# Tuning a minibinder against a grass aldolase

The target was 4-hydroxy-4-methyl-2-oxoglutarate aldolase from Poaceae.

Target sequence: MGSEKFPTPVADLCDANASLILAGELRILEPVFQPYGQCRSFSGRVVTMRVLEHNAGLRALLETPGEGRVLVLDGGGSKRCALIGGTLAEVGRGSGWAGAVVNGCVRDVDDVNGCAIGVRALASNPRKPGKSGATEMHVDVDVGGAVVRDGERRRRRGP

Starting minibinder: MSERREFNFQNVAEDGVLILRPPIPEDAPEEEIDKWAELSKQFLTPEQLAEALAIIREAKEARR

Computed backbone of the complex, before any changes:
Amino acid sequence: MGSEKFPTPVADLCDANASLILAGELRILEPVFQPYGQCRSFSGRVVTMRVLEHNAGLRALLETPGEGRVLVLDGGGSKRCALIGGTLAEVGRGSGWAGAVVNGCVRDVDDVNGCAIGVRALASNPRKPGKSGATEMHVDVDVGGAVVRDGERRRRRGP
Amino acid sequence: MSERREFNFQNVAEDGVLILRPPIPEDAPEEEIDKWAELSKQFLTPEQLAEALAIIREAKEARR
Repeated sequence: MGSEKFPTPVADLCDANASLILAGELRILEPVFQPYGQCRSFSGRVVTMRVLEHNAGLRALLETPGEGRVLVLDGGGSKRCALIGGTLAEVGRGSGWAGAVVNGCVRDVDDVNGCAIGVRALASNPRKPGKSGATEMHVDVDVGGAVVRDGERRRRRGP
Repeated sequence: MSERREFNFQNVAEDGVLILRPPIPEDAPEEEIDKWAELSKQFLTPEQLAEALAIIREAKEARR
């Protein structure tokens, strides 16, 4: 009863939508991510964030109401440190985020895996991120071989 | 010309990560929105679909 939301396997979606794949409307990221967290599947409107070896602004973002959204956190593919750990995974869960896809590493793997949120990341790394640096929100990010665009609704402009 | 509204959703399952990015113009006729909604049922939960449709229709009302 409690698991009424059934995720369709990506393979079935690809088989059913070959024309959308050819048109670039449906894209599959390269299979470079490892699963973390308790939610093995998750979905939501995309929020993008780009950093390099720091996580400035990440806590503030995850503290906002998640609204079932998915964070695409582009760390440039660096495996030299983690970007998100157990504390931030719990902040995201508590705020209602569905999960994160991380072009970078996680830390505190046992804590993250005890958290009812979904995380996909390149690998684990015990080293802390820096706490300051340039952070870009809502920008195009290059993750998994695709350009991922923010799903934030644009406000209407004009007279 | 109307600005095209883009809704990006990710579906993450054990066998892959999928990005759906169908473009919908802000002034799309109801028939086009209905076709988009039917296609989107494959990718979105009913709650996600309702949210997306509310966003699209709010934008149309703001244009009137």

Every structure and binding effect described here was predicted by computer, not measured.

## Round 1: Gln42His

Gln42His, in the binder's first helix, was predicted to impair binding relative to the starting design. Glutamine had rested against the target's Leu13 and hydrogen-bonded to its Asn17. Histidine kept the Leu13 contact but bonded to target Thr8 instead, apparently a poor exchange.

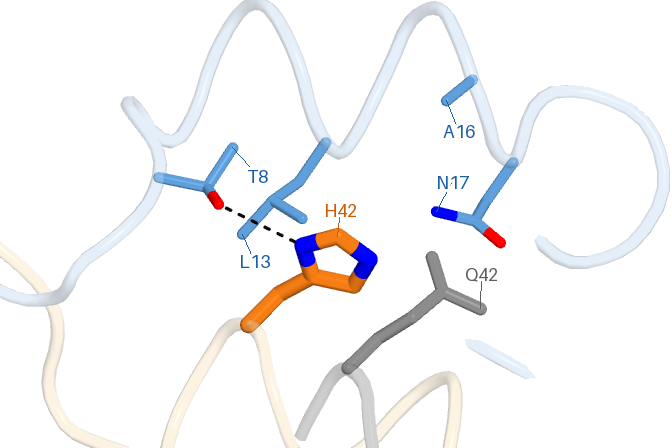
Gln42His, with the old side chain in gray, the new one in orange, and target Thr8, Leu13 and Asn17 in blue. These views use one predicted model apiece and draw its polar contacts as dashes; the text counts only contacts that most of the models share.

## Round 2: Phe9Glu

Phe9Glu came out far behind the starting design in the prediction. The phenylalanine, on the binder's first strand, had covered target Gly44 and Arg45. Glutamate might seem a natural partner for arginine, but the variant could not be placed reliably, suggesting that the ring's packing mattered more than a complementary charge.

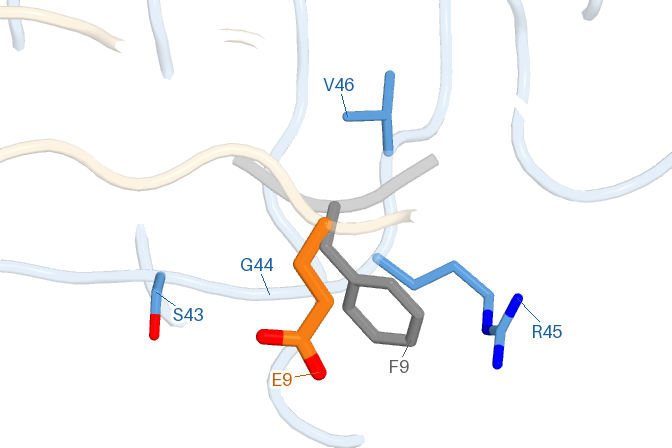
Phe9Glu beside target Ser43, Gly44, Arg45 and Val46.

## Round 3: Phe43Val

With Phe43Val, the design was expected to be a weaker binder. The ring had reached from the first helix to the target's Leu13 and Leu26. Valine is probably too short to span that hydrophobic patch, although no dependable model of the complex emerged to show this.

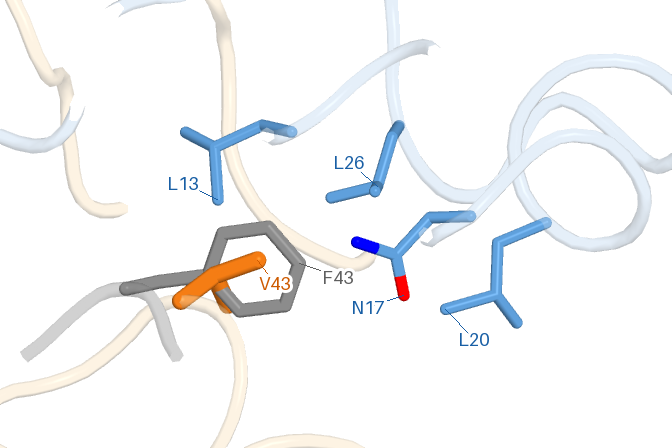
Phe43Val near target Leu13, Asn17, Leu20 and Leu26.

## Round 4: Gly16Met

Gly16Met, on the second strand, underperformed in silico. Glycine had made no consistent target contact, whereas methionine touched target Val10 and Ile28. However, the binder shifted, and its Asn8 lost both its packing against target Val46 and a hydrogen bond to the Arg149 backbone. The added bulk seemed to cost more elsewhere than it gained locally.

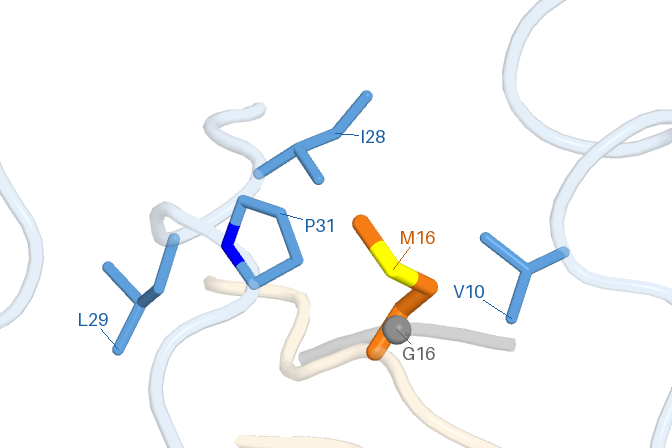
Gly16Met with target Val10, Ile28, Leu29 and Pro31.

## Round 5: Phe9Trp

Phe9Trp was predicted to impair binding, leaving the starting design as the incumbent. Tryptophan lay against target Gly44 and Arg45 just as phenylalanine had, so the contacts did not explain the loss.

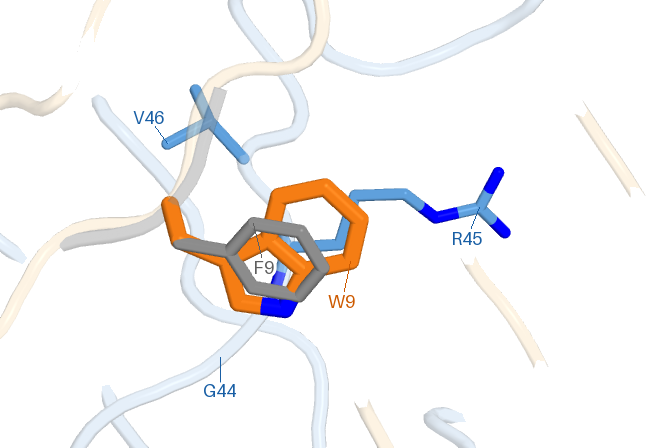
Phe9Trp next to target Gly44, Arg45 and Val46.

## Round 6: Ala13Ile

The Ala13Ile variant was expected to be a much weaker binder. Alanine, on the first strand, had only grazed target Val10, Arg40 and Arg120, and with isoleucine the binder's placement became uncertain. A side chain that branches so close to the backbone may have been hard to accommodate.

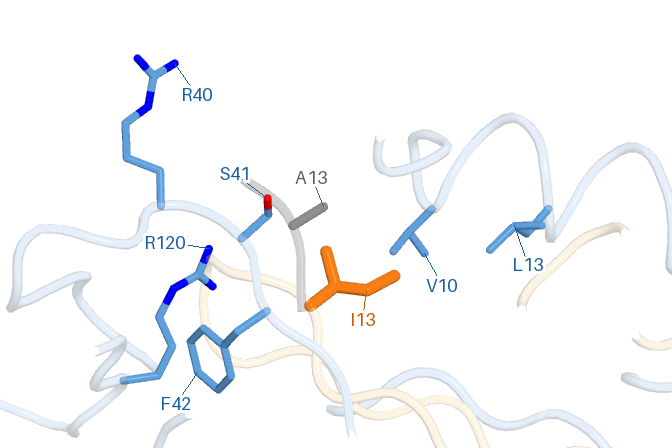
Ala13Ile overlaid on the earlier design's pose, near target Val10, Arg40 and Arg120.

## Round 7: Ile55Thr

Ile55Thr left predicted binding essentially unchanged and was not kept. This second-helix isoleucine had no stable contact with the target, and threonine merely brushed target Arg45, consistent with a position at the margin of the interface.

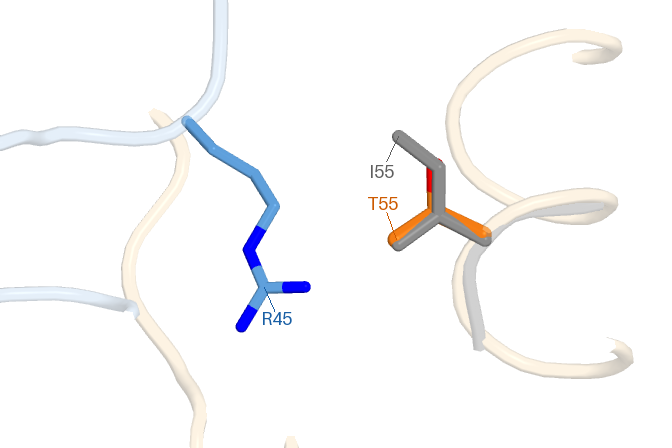
Ile55Thr near target Arg45, with the old binder overlaid on the new pose.

## Round 8: Phe9Leu/Phe43Leu

Phe9Leu/Phe43Leu came out behind in the prediction. The pair removed the rings that had met target Gly44 and Arg45 on one side and Leu13 and Leu26 on the other, and gave no trustworthy bound structure. Hydrophobicity alone was apparently insufficient, though neither substitution could be blamed individually.

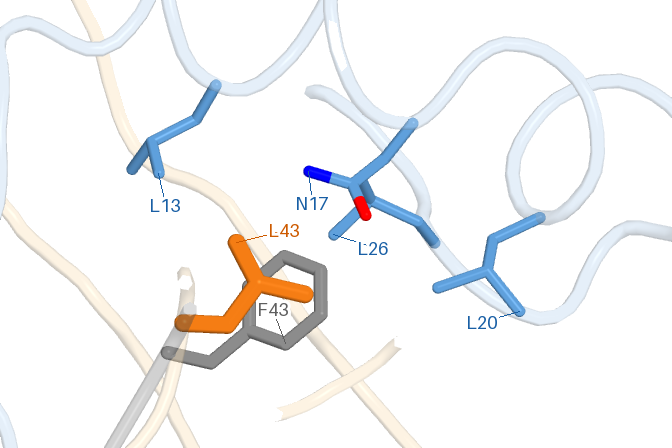
Phe43Leu among target Leu13, Asn17, Leu20 and Leu26.

## Round 9: Val12Met/Ala13Gln

Together, Val12Met/Ala13Gln underperformed in silico. Methionine preserved valine's backbone hydrogen bond and packing with target Phe42, but traded Arg120 for Val101. Glutamine went beyond alanine's glancing contacts, bonding to the target backbone at Thr8 and Val10 and leaning on Pro9 and Val10.

Elsewhere, binder Glu6 and Ile19 gained packing, but binder Arg21 came close to the target's Arg27. Repulsion between these positive charges, or the lost Arg120 contact, may have outweighed the gains.

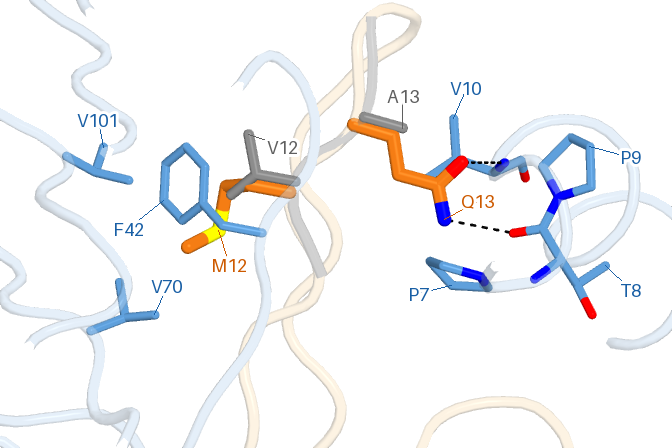
Val12Met/Ala13Gln with target Thr8, Pro9, Val10, Phe42 and Val101.

## Round 10: Phe9Asn

Phe9Asn was expected to make a weaker binder. Asparagine still touched target Gly44, but replaced the packing against Arg45 with a hydrogen bond to its backbone. Binder Gln10 gained contact with target Val101, while binder Asn8 lost its packing against target Val46. Alongside the glutamate and tryptophan results, this suggested a preference for phenylalanine's particular size and flat, nonpolar face.

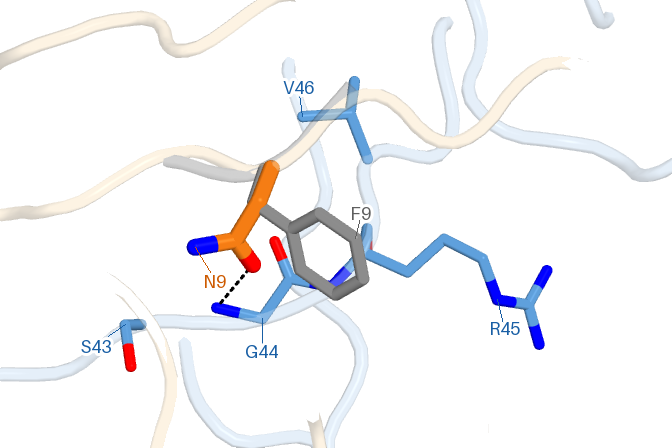
Phe9Asn alongside target Ser43, Gly44, Arg45 and Val46.

## Round 11: Gln42Gly

The prediction put Gln42Gly behind the starting design, which remained the incumbent. Removing the side chain erased the hydrogen bond to target Asn17 and most of the contact with Leu13, and binder Arg21 again approached target Arg27. Both replacements for Gln42 had lost the Asn17 bond, pointing to it as a useful interaction. Glycine also tends to destabilize helices.

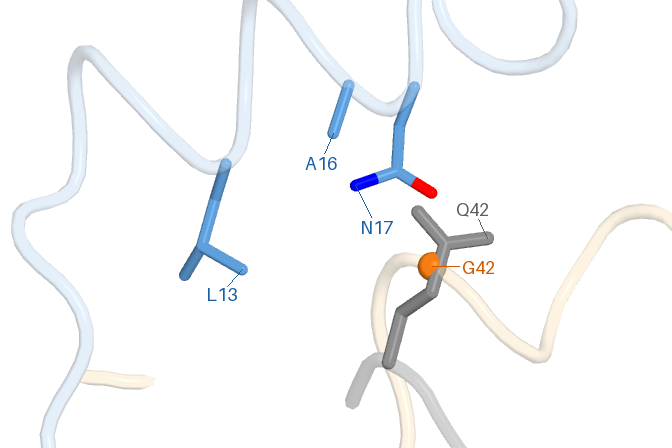
Gln42Gly facing target Leu13, Ala16 and Asn17.

## Round 12: Arg21Leu

Arg21Leu was predicted to improve binding greatly, and the variant became the incumbent. This loop residue hardly met the target in either form: arginine skimmed Glu25, and leucine skimmed Glu25 and Leu26. The firmer gains lay elsewhere, with binder Gln10 settling against target Val70 and Val101, and binder Pro22 against target Leu26.

Some earlier variants had placed Arg21 near target Arg27, so removing its positive charge may have let the binder sit more snugly.

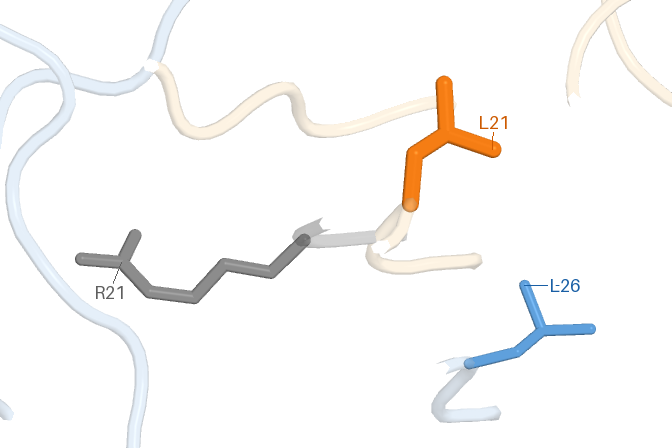
Arg21Leu near target Leu26, with the old binder superimposed on the new pose.

## Round 13: Gln48Glu

Added to the Arg21Leu incumbent, Gln48Glu came out about level in the prediction and was dropped. Both side chains reached from the second helix to target Ser43, and the new negative charge brought no apparent advantage.

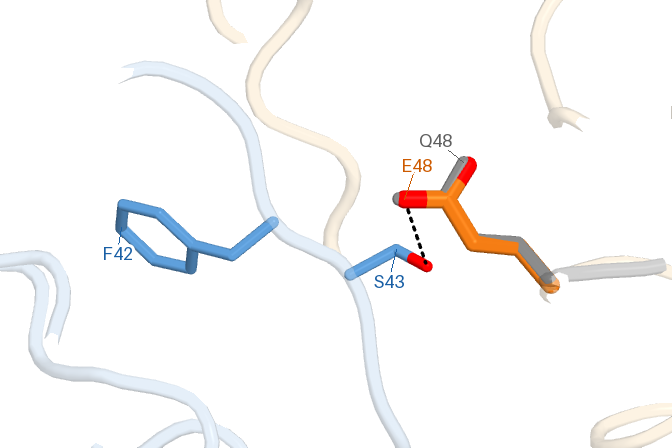
Gln48Glu beside target Phe42 and Ser43.

## Round 14: Leu20Phe

Leu20Phe, on the binder's second strand, underperformed by a wide margin in silico. Phenylalanine retained leucine's backbone hydrogen bond with target Arg27 and its packing against Arg27, Leu29 and Val148, and also reached Val46. Binder Asn8 gained contact with target Asp150, but binder Pro22 lost its recently acquired contact with target Leu26. The ring may have been too bulky for a site that leucine already filled.

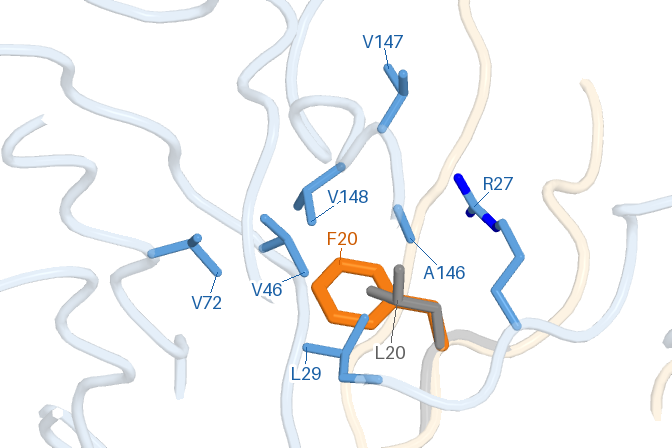
Leu20Phe among target Arg27, Leu29, Val46 and Val148.

## Round 15: Gln10Ile

Gln10Ile outperformed the incumbent in silico and was carried forward with Arg21Leu. On the first strand, glutamine had held a polar side chain against target Val70 and Val101. Isoleucine nestled against Val46 and Val70, keeping the backbone hydrogen bond with target Gly44 but losing one to Ser43. A branched, hydrophobic residue probably suited both the strand and its valine-rich surroundings.

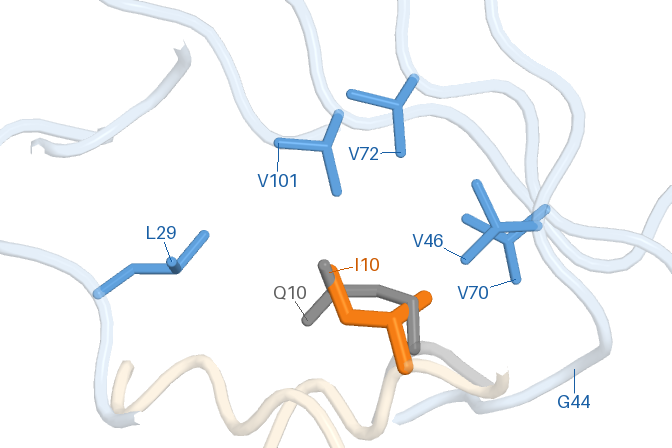
Gln10Ile with target Gly44, Val46, Val70 and Val101.

## Round 16: Glu26Asp/Gln48Val

With Glu26Asp/Gln48Val, the design was expected to be a stronger binder, and both substitutions were kept. Binder loop position 26 had no lasting target contact before or after, while position 48 exchanged a hydrogen bond to target Ser43 for packing against it.

Farther away, binder Glu3 and Arg5 formed salt bridges with target Arg154 and Glu152, respectively, and binder Arg4 gained a backbone hydrogen bond with target Arg155. This extended strand pairing may explain the gain, but neither substitution could be credited alone.

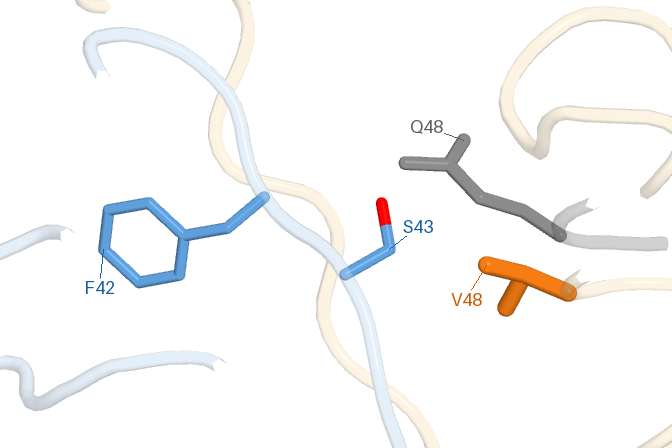
Gln48Val next to target Phe42 and Ser43.

## Round 17: Arg4Lys

Arg4Lys made no appreciable difference to predicted binding, so the incumbent stayed. Lysine kept the hydrogen bond with target Arg155, as expected for an interaction between backbones. Binder Arg5 no longer sat close to the similarly charged target Arg154, without evident benefit.

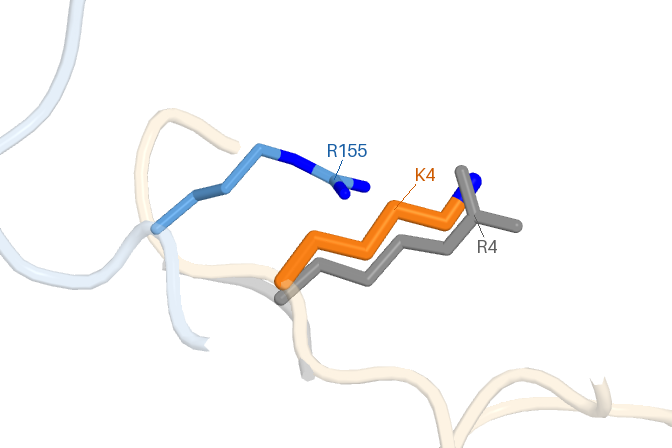
Arg4Lys alongside target Arg155.

## The final design: Gln10Ile/Arg21Leu/Glu26Asp/Gln48Val

The best design came from round 16 and was expected to be a much stronger binder than the starting one.

Final sequence: MSERREFNFINVAEDGVLILLPPIPDDAPEEEIDKWAELSKQFLTPEVLAEALAIIREAKEARR

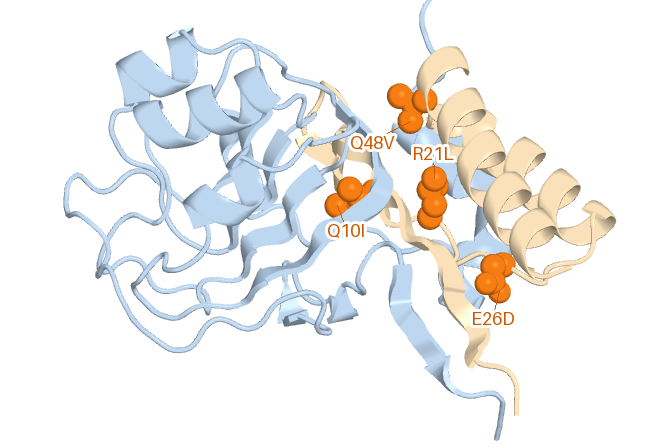
The final complex, with the target in pale blue, the binder in pale orange and the substituted side chains as orange spheres.

## What this target wants from a binder

The predictions favored two binder strands paired with the target's backbone. On the first, Arg4, Glu6 and Asn8 bonded along the target's Gly151 to Arg155 stretch, supported by salt bridges from Glu3, Arg5 and Glu6. Binder Asn8, Ile10 and Val12 paired with target Val46, Gly44 and Phe42. On the second strand, Leu18 and Leu20 paired with target Leu29 and Arg27.

Among binder side chains, they favored phenylalanine at 9 and 43, isoleucine at 10 against the target's valines, leucine at 20, and glutamine at 42 to reach target Asn17. Uncharged leucine was preferred to arginine at 21, and Asp26 and Val48 were favored as a pair.

The changes to avoid, by these predictions, were replacing the interface phenylalanines, adding bulk at binder positions 13, 16 or 20, and putting positive charge near target Arg27. Extra contacts alone were a poor guide, since several variants gained some, gave up others and came out behind.